Editing a minibinder against a HicB family protein

The target is a HicB family protein from Gammaproteobacteria.

Target sequence: MLQRYPVDLTLAEDGTIVAQAVDLPEALTFGDTEAEALATVRDALHVALTGYLEDRRDIPAPSRPKRGQQSIALDPTTALKLGIYRGMREHGITQAALAEQLAIDARQVRRILDLDHNTRLDHLEAALAVVGKRLVIDLVDRVA

Starting minibinder: RYDALRRQLQQLLDKAFTDDDALDEAIEMFEDEAKKSSGRHLLFFEIAVEVLKERRDENRARKAAEAAQ

Predicted complex (target, then binder):
């Protein structure tokens, strides 16, 4: 299940649209249009989440969107890497233990947990299995 | 222009970062964003840093006053 983070858009007096992620307030930026502000805050959210992983902090769970809030879906790869990270914290699995179980070195584990690194799906699946998770993919018809 | 944006950022940031460690981390993050930025983005992040540093200074002064009672 892909996670969506709610975002507040606020029109400033000078016409600037300020965007802030509700659960990660440091994901704060602006745009001249709603579309620009949303695209820019999506990038700010990605940077903020990277910081949580680097600092080994608990990632804030997405709040339910309130009336008037928009939301941002995470990319599937990012969502899987966050799932691996959360699973490691939930089960007390260290990066060293993950490396040992996957028979890879520490650098490869850091790459799996690096939101900016392209990680192959089979590697993500293997890491998910270590934290006790199985990937299920479902394709649904578009709804009109 | 500067005053309006600063007031808005103060409102948005006053409710965030409830402890000193979170506040320090946010300041560092916005300083890093400012380093990568120019023009309006640089101004935006510099104002965010100013607002957060003022709040940090106010928090420290309040805690010092409470400890002296």
């Amino acid at each position: 299940m892909l996670q969506r983070y709610p975002v507040d858009l606020t029109l400033a007096e000078d016409g600037t649209i300020v965007a802030q992620a509700v659960d990660l307030p440091e994901a704060l930026t602006f745009g001249d249009t709603e579309a620009e502000a949303l695209a820019t805050v999506r990038d700010a959210l990605h940077v903020a989440l990277t910081g949580y992983l680097e600092d080994r902090r608990d990632i804030p769970a997405p709040s339910r969107p309130k009336r008037g809030q928009q939301s941002i879906a995470l990319d599937p790869t990012t969502a899987l890497k966050l799932g691996i990270y959360r699973g490691m914290r939930e089960h007390g699995i260290t990066q060293a233990a993950l490396a040992e179980q996957l028979a890879i070195d520490a650098r490869q584990v850091r790459r799996i947990l690096d939101l900016d690194h392209n990680t192959r799906l089979d590697h993500l699946e293997a890491a998910l299995a270590v934290v006790g998770k199985r990937l299920v993919i479902d394709l649904v018809d578009r709804v009109a | 222009r500067y005053d309006a944006l600063r007031r808005q950022l103060q409102q948005l940031l006053d409710k965030a970062f409830t402890d000193d460690d979170a506040l320090d981390e946010a300041i560092e993050m916005f300083e890093d964003e400012a380093k990568k930025s120019s023009g309006r983005h640089l101004l935006f992040f510099e104002i965010a840093v100013e607002v957060l540093k003022e709040r940090r200074d106010e928090n420290r002064a309040r805690k010092a006053a409470e400890a002296a009672q």

All structures and binding effects described here are computed, and however plausible they look, none has been measured.

Round 1 makes the binder edits F17A/F44Y, and predicted binding is weaker. In the starting design, binder F17 rests against target loop residues P25 and E26, while F44, on the binder's third helix, covers target strand residues V18, L28, T29 and F30. The variant cannot be placed reliably. Either removing a ring or adding a hydroxyl to a largely nonpolar contact could be responsible.

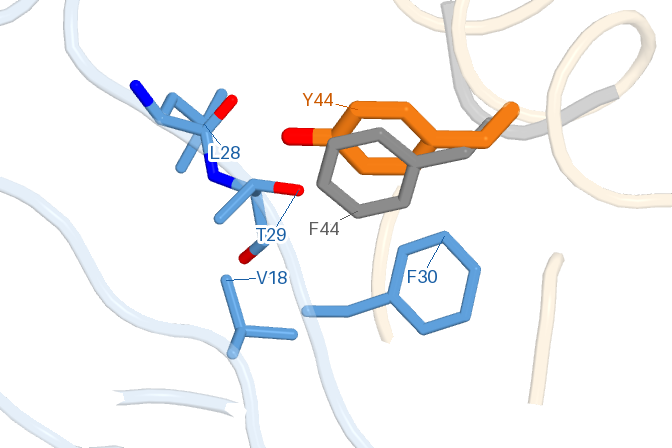
Binder edit F44Y is overlaid on the earlier pose near target V18, L28, T29 and F30, with the old side chain gray, the new one orange and target residues blue. These views use one predicted model apiece and draw its polar contacts as dashes; the text counts only contacts that most of the models share.

Round 2 tries A16N/F44H, which is predicted to bind worse than the starting design. Binder A16 sits in a loop against target P25. Both edits put polar groups where nonpolar side chains meet the target, a plausible cost, but the pose is too uncertain to show which matters.

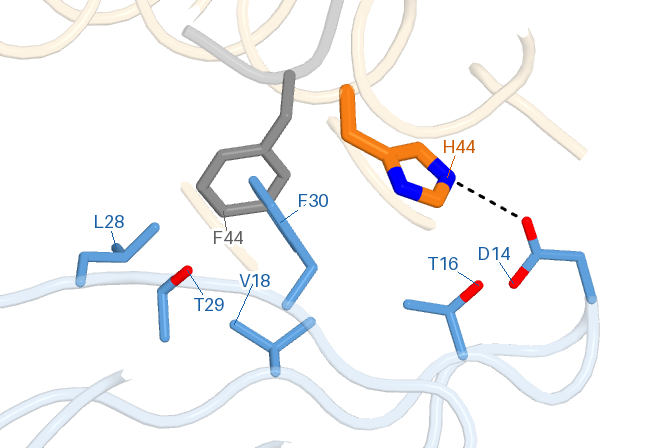
Binder edit F44H is shown with target D14, T16, V18, L28, T29 and F30.

In round 3, M29F gives a much better predicted binder. On the binder's second helix, the phenylalanine touches the same target residues as the methionine: E26, V47 and A48. A broad, rigid ring probably fits this mostly nonpolar patch more fully than a flexible chain. Binder E25 also no longer sits close to the like charge of target D55. M29F is carried forward.

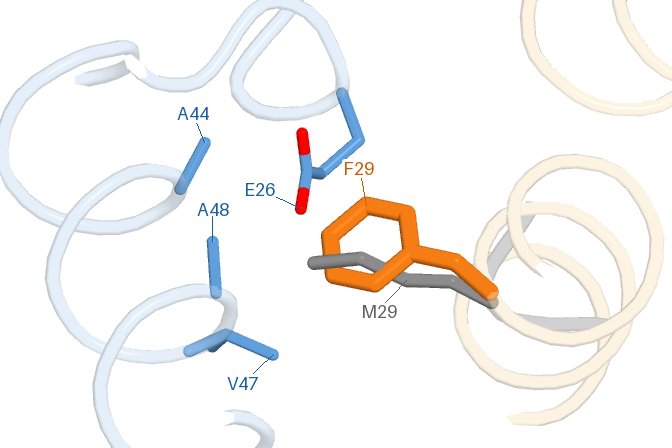
Binder edit M29F is shown with target E26, A44, V47 and A48.

Round 4 introduces L13R, and predicted binding is much weaker than for the best design so far. L13, on the binder's first helix, lies against target L28, and with arginine there no dependable pose emerges. The likely problem is a long, charged side chain in place of a close fit between two leucines.

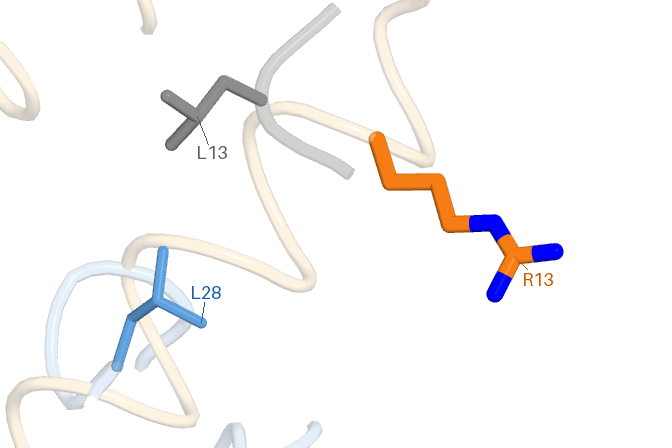
Binder edit L13R is overlaid on the earlier pose beside target L28.

Round 5 combines L5Q/F29L and is predicted to bind much worse. Binder L5 only grazes target V18, whereas binder F29 lies against target E26, V47 and A48. The variant's placement is uncertain. Leucine may cover that patch less well than the ring, though a polar glutamine in the first helix could also contribute.

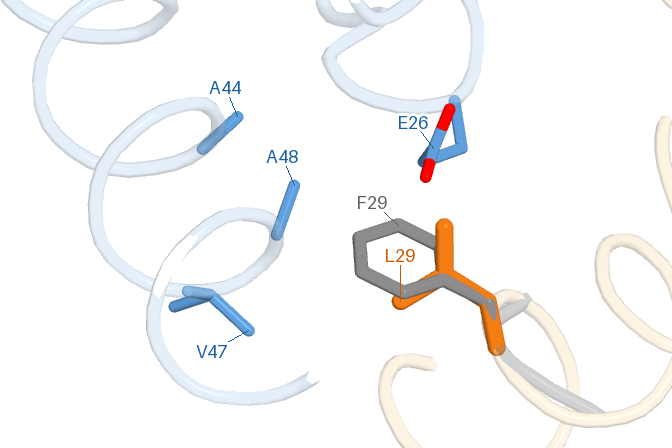
Binder edit F29L is overlaid on the earlier pose near target E26, A44, V47 and A48.

With H41W in round 6, the design is a much poorer predicted binder. H41, on the binder's third helix, leans on target F30. Tryptophan might seem a natural partner for that ring, but the variant finds no reliable pose, suggesting that the site cannot take such a wide, rigid side chain.

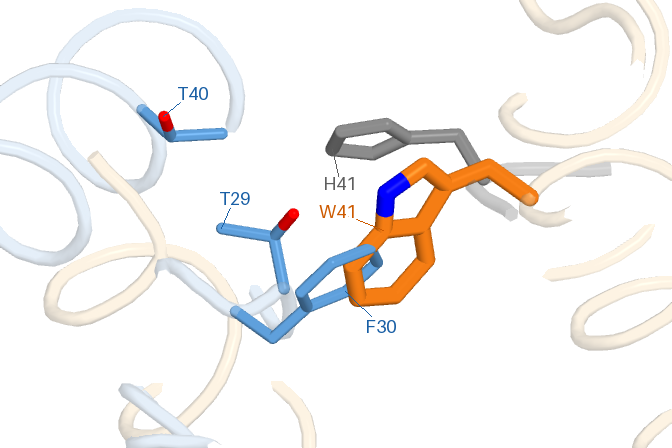
Binder edit H41W is overlaid on the earlier pose near target T29, F30 and T40.

Round 7 makes L5R/R7K, and predicted binding is much weaker. Before the edits, binder L5 brushes target V18 and binder R7 forms a salt bridge with target E13; afterwards the pose is unresolved. Lysine keeps the positive charge at position 7, while position 5 goes from hydrophobic to charged. That may be the greater disturbance, but the two effects cannot be separated.

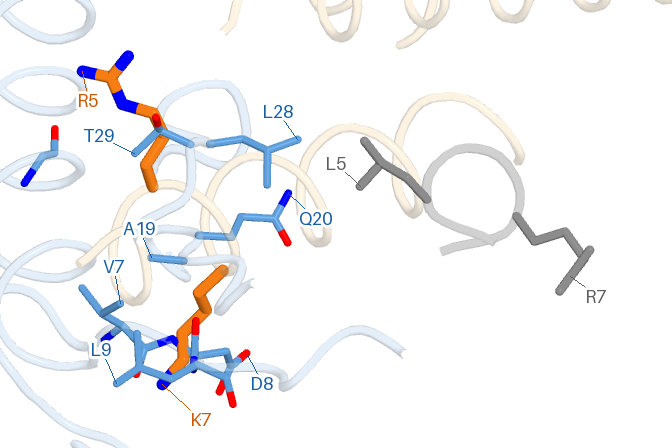
Binder edits L5R and R7K are overlaid on the earlier pose with target V7, D8, L9, A19, Q20, L28, T29 and T40.

Round 8, F17L/F44M, is predicted to bind much worse. The binder loses both the ring against target P25 and E26 and the ring across the target's strands, and no trustworthy pose remains. Both replacements are hydrophobic, so the inference is that at least one site needs phenylalanine's shape as well as its nonpolar character.

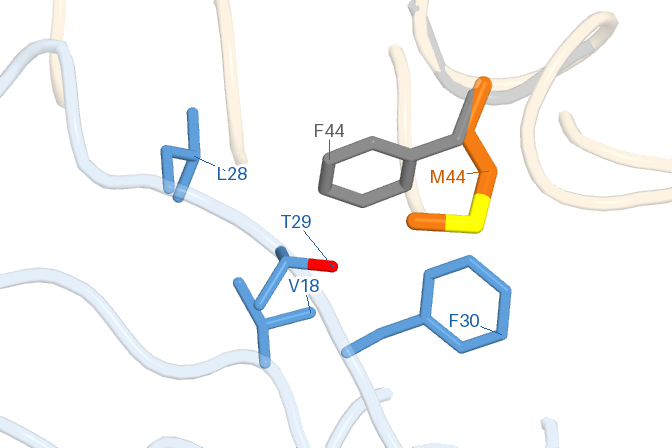
Binder edit F44M is overlaid on the earlier pose near target V18, L28, T29 and F30.

In round 9, A16M alone makes predicted binding much weaker. The binder's alanine touches target P25 with just a methyl group, and the methionine variant cannot be positioned with confidence. This loop position probably has little room for a longer side chain.

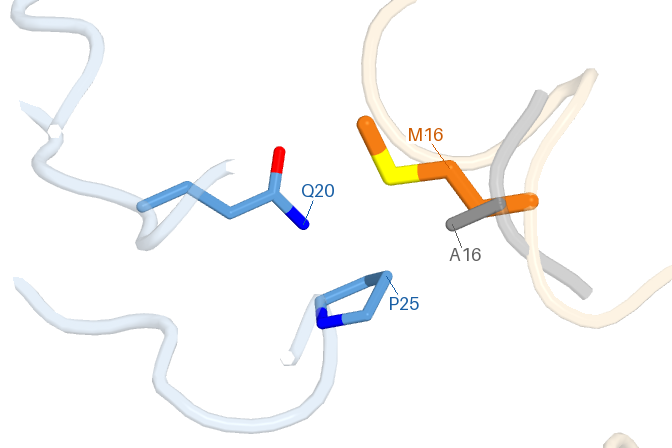
Binder edit A16M is shown with target Q20 and P25.

Round 10 brings A22S/E25F, and the design is predicted to bind better. Both positions are on the binder's second helix, and position 22 makes no lasting target contact before or after. Binder E25 gives up a salt bridge with target R57, and the new ring lies against target E26 and R57. It may help by covering their hydrocarbon portions and removing a negative charge from an area with acidic target residues, although its effect is not isolated. Both edits are carried forward.

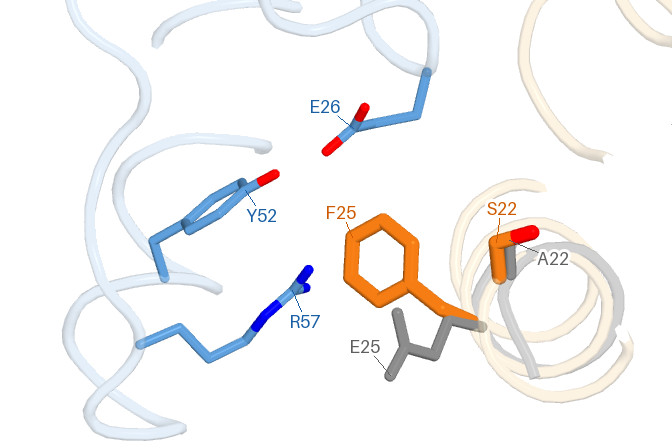
Binder edits A22S and E25F are shown with target E26, Y52 and R57.

Round 11 tries L12Y/F44Y, a much poorer predicted binder than the best design so far. Binder L12 lightly touches target V18, Q20 and L28, and binder F44 shares two of those partners, V18 and L28. The variant has no clear pose. Two tyrosines could crowd this surface or bury hydroxyls without partners.

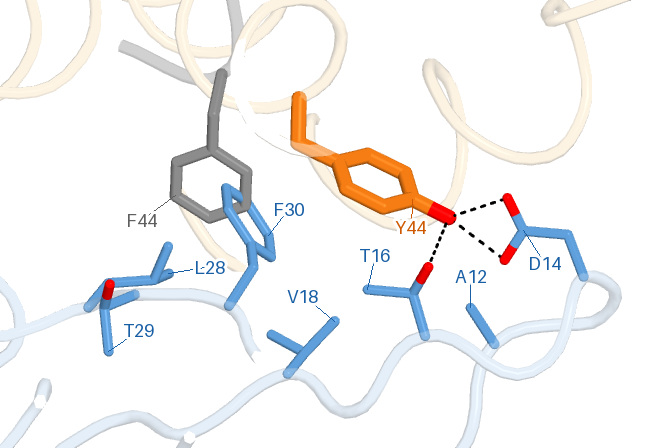
Binder edit F44Y is shown with target A12, D14, T16, V18, L28, T29 and F30.

For L13I in round 12, predicted binding is weaker. Binder L13 touches target L28, but the isoleucine keeps no consistent contact with the target. Isoleucine has the same atoms as leucine but branches nearer the backbone. Together with L13R, this suggests that the position depends on both nonpolar chemistry and leucine's shape.

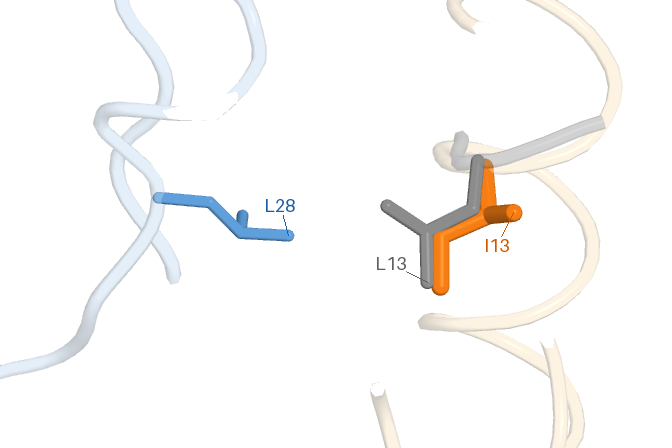
Binder edit L13I is shown beside target L28.

Round 13 makes H41R, and predicted binding is about the same. The arginine lies against target F30 as the histidine does, perhaps because its flexible chain can adapt where tryptophan cannot. Binder Q8 gains contact with target A12, and binder F25 with target G51 and Y52, without a net benefit. The best design so far keeps H41.

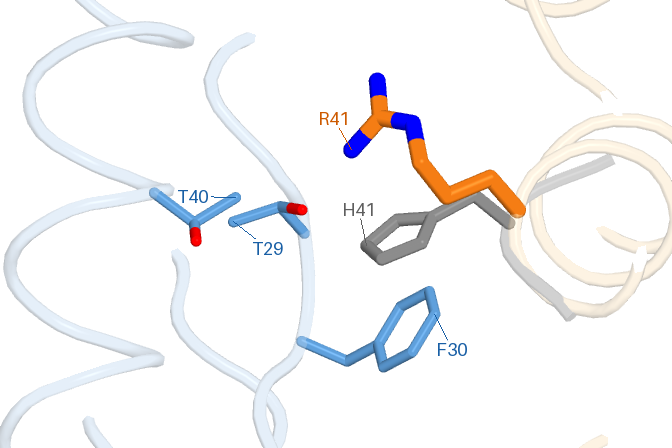
Binder edit H41R is shown with target T29, F30 and T40.

In round 14, F29L/F44Y is predicted to bind much worse. The edits alter the binder's ring against target E26, V47 and A48 and its ring across the target's strands, leaving the pose in doubt. Each edit has appeared in other pairs with weaker predicted binding, which is consistent with a preference for phenylalanine at both sites but does not apportion the loss.

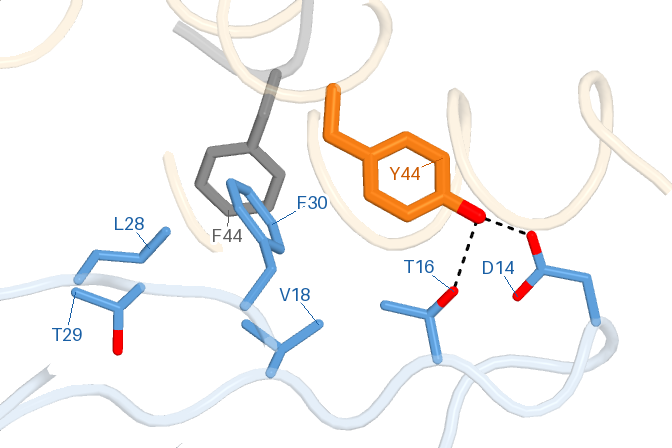
Binder edit F44Y is shown with target D14, T16, V18, L28, T29 and F30.

Round 15 pairs A16I/F25W, and predicted binding is much weaker. Binder I16 still touches target P25, and binder W25 still touches target E26 and R57. Binder Q8 even gains contact with target A12, and binder R40 a hydrogen bond to target T16, so the contacts do not explain the loss. Extra bulk at position 16 would fit the A16M result, but the tryptophan may also be at fault.

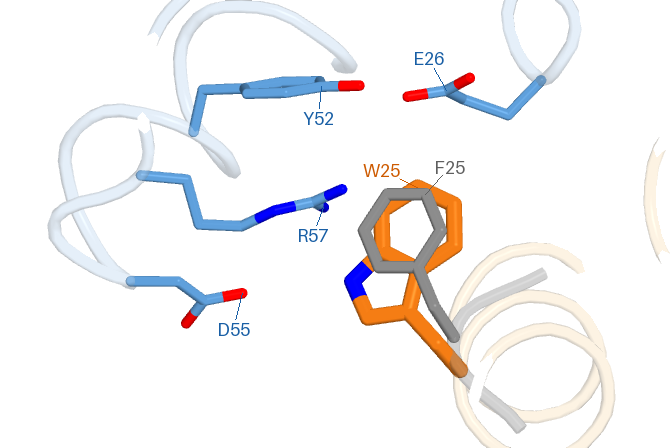
Binder edit F25W is shown with target E26, Y52, D55 and R57.

Round 16 makes A16G/E28R and yields a better predicted binder. Binder G16 gives up the contact with target P25. On the binder's second helix, E28 has no regular target partner, whereas R28 forms a salt bridge with target D55. Binder L12 gains a backbone hydrogen bond to target Q20, binder F25 reaches target G51, and binder Q8 trades contact with target V18 for A12. The charge reversal plausibly suits the acidic D55, and glycine may let the loop settle, but neither is tested alone. Both edits are carried forward.

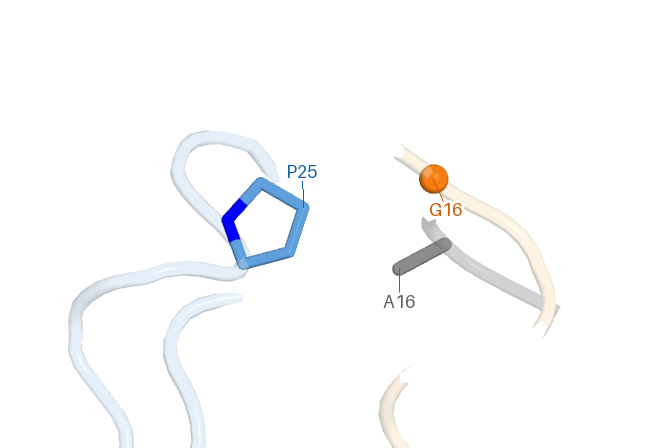
Binder edit A16G is shown beside target P25.

With R55L in round 17, the design is predicted to bind worse than the best design so far. Position 55, on the binder's third helix, has no sustained target contact with either side chain. The variant nevertheless loses the hydrogen bonds that binder H41 now makes to target T29 and the backbone of target F30. The effect is presumably indirect, perhaps a shift of the helix that carries both binder positions.

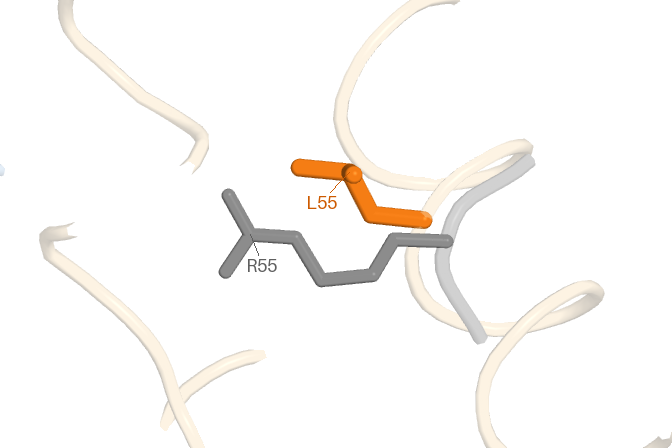
Binder edit R55L is shown, with no target residue close enough to be drawn.

Round 18 combines R7K/H41R, and predicted binding is much weaker. Binder position 7 now has no stable target contact as either arginine or lysine. Binder R41 stays against target F30 but lacks the histidine's hydrogen bonds to target T29 and the F30 backbone, and binder Q8 loses contact with target A12. H41R is neutral in round 13, where the histidine has no such bonds to lose, so its cost may depend on the surrounding design. R7K could also contribute.

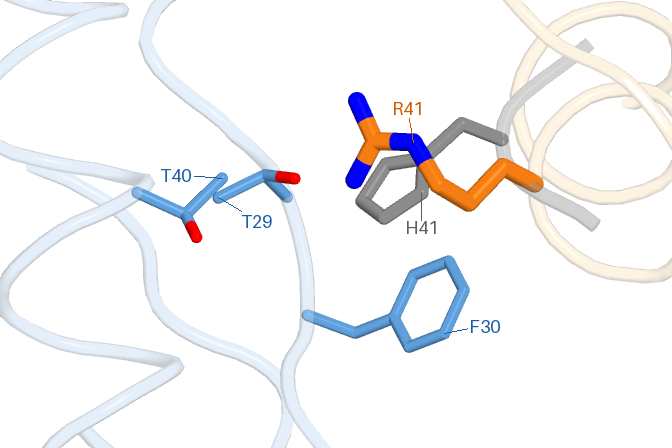
Binder edit H41R is shown with target T29, F30 and T40.

The best design overall comes from round 16 and carries A16G/A22S/E25F/E28R/M29F. It is predicted to bind much better than the starting design, and its interface is modelled with confidence.

Final minibinder: RYDALRRQLQQLLDKGFTDDDSLDFAIRFFEDEAKKSSGRHLLFFEIAVEVLKERRDENRARKAAEAAQ

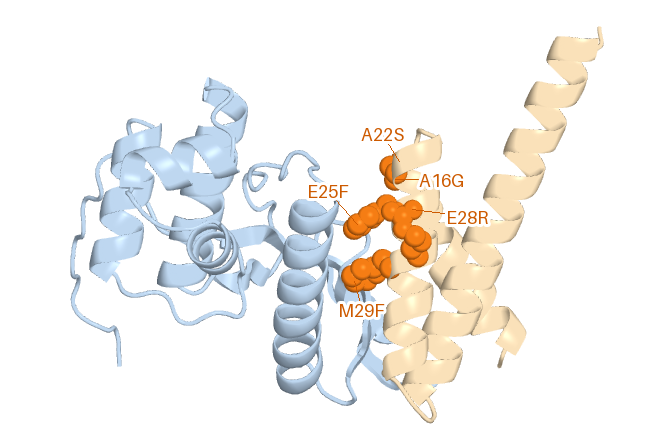
The whole final complex is shown with the target pale blue, the binder pale orange and the side chains that differ from the start as orange spheres.

For this target, the predictions favor a hydrophobic binder face rich in phenylalanine. The clearest gain is binder F29 against target E26, V47 and A48. Binder L9, L13, F30 and F44 converge on target L28, with F44 also covering target V18, T29 and F30. Binder F17 meets target P25 and E26, and binder F25 spans target E26, G51, Y52, D55 and R57. Single edits support phenylalanine at 29 and leucine at 13, while the evidence at 17, 25 and 44 comes from paired edits, and positions 9 and 30 are untested.

Around this core, the predictions favor matched polar partners: binder R28 with target D55, binder R40 with target D32, and binder H41 hydrogen bonding to target T29 and the F30 backbone. Binder position 16 does best as glycine or alanine. The changes to avoid are bulk at 16, tryptophan at 41, arginine or isoleucine at 13, and leucine in place of the binder's R55, even though it lies away from the target. Replacing the rings at 17, 29 or 44, or making position 5 polar, also accompanies weaker predicted binding in every pair tried.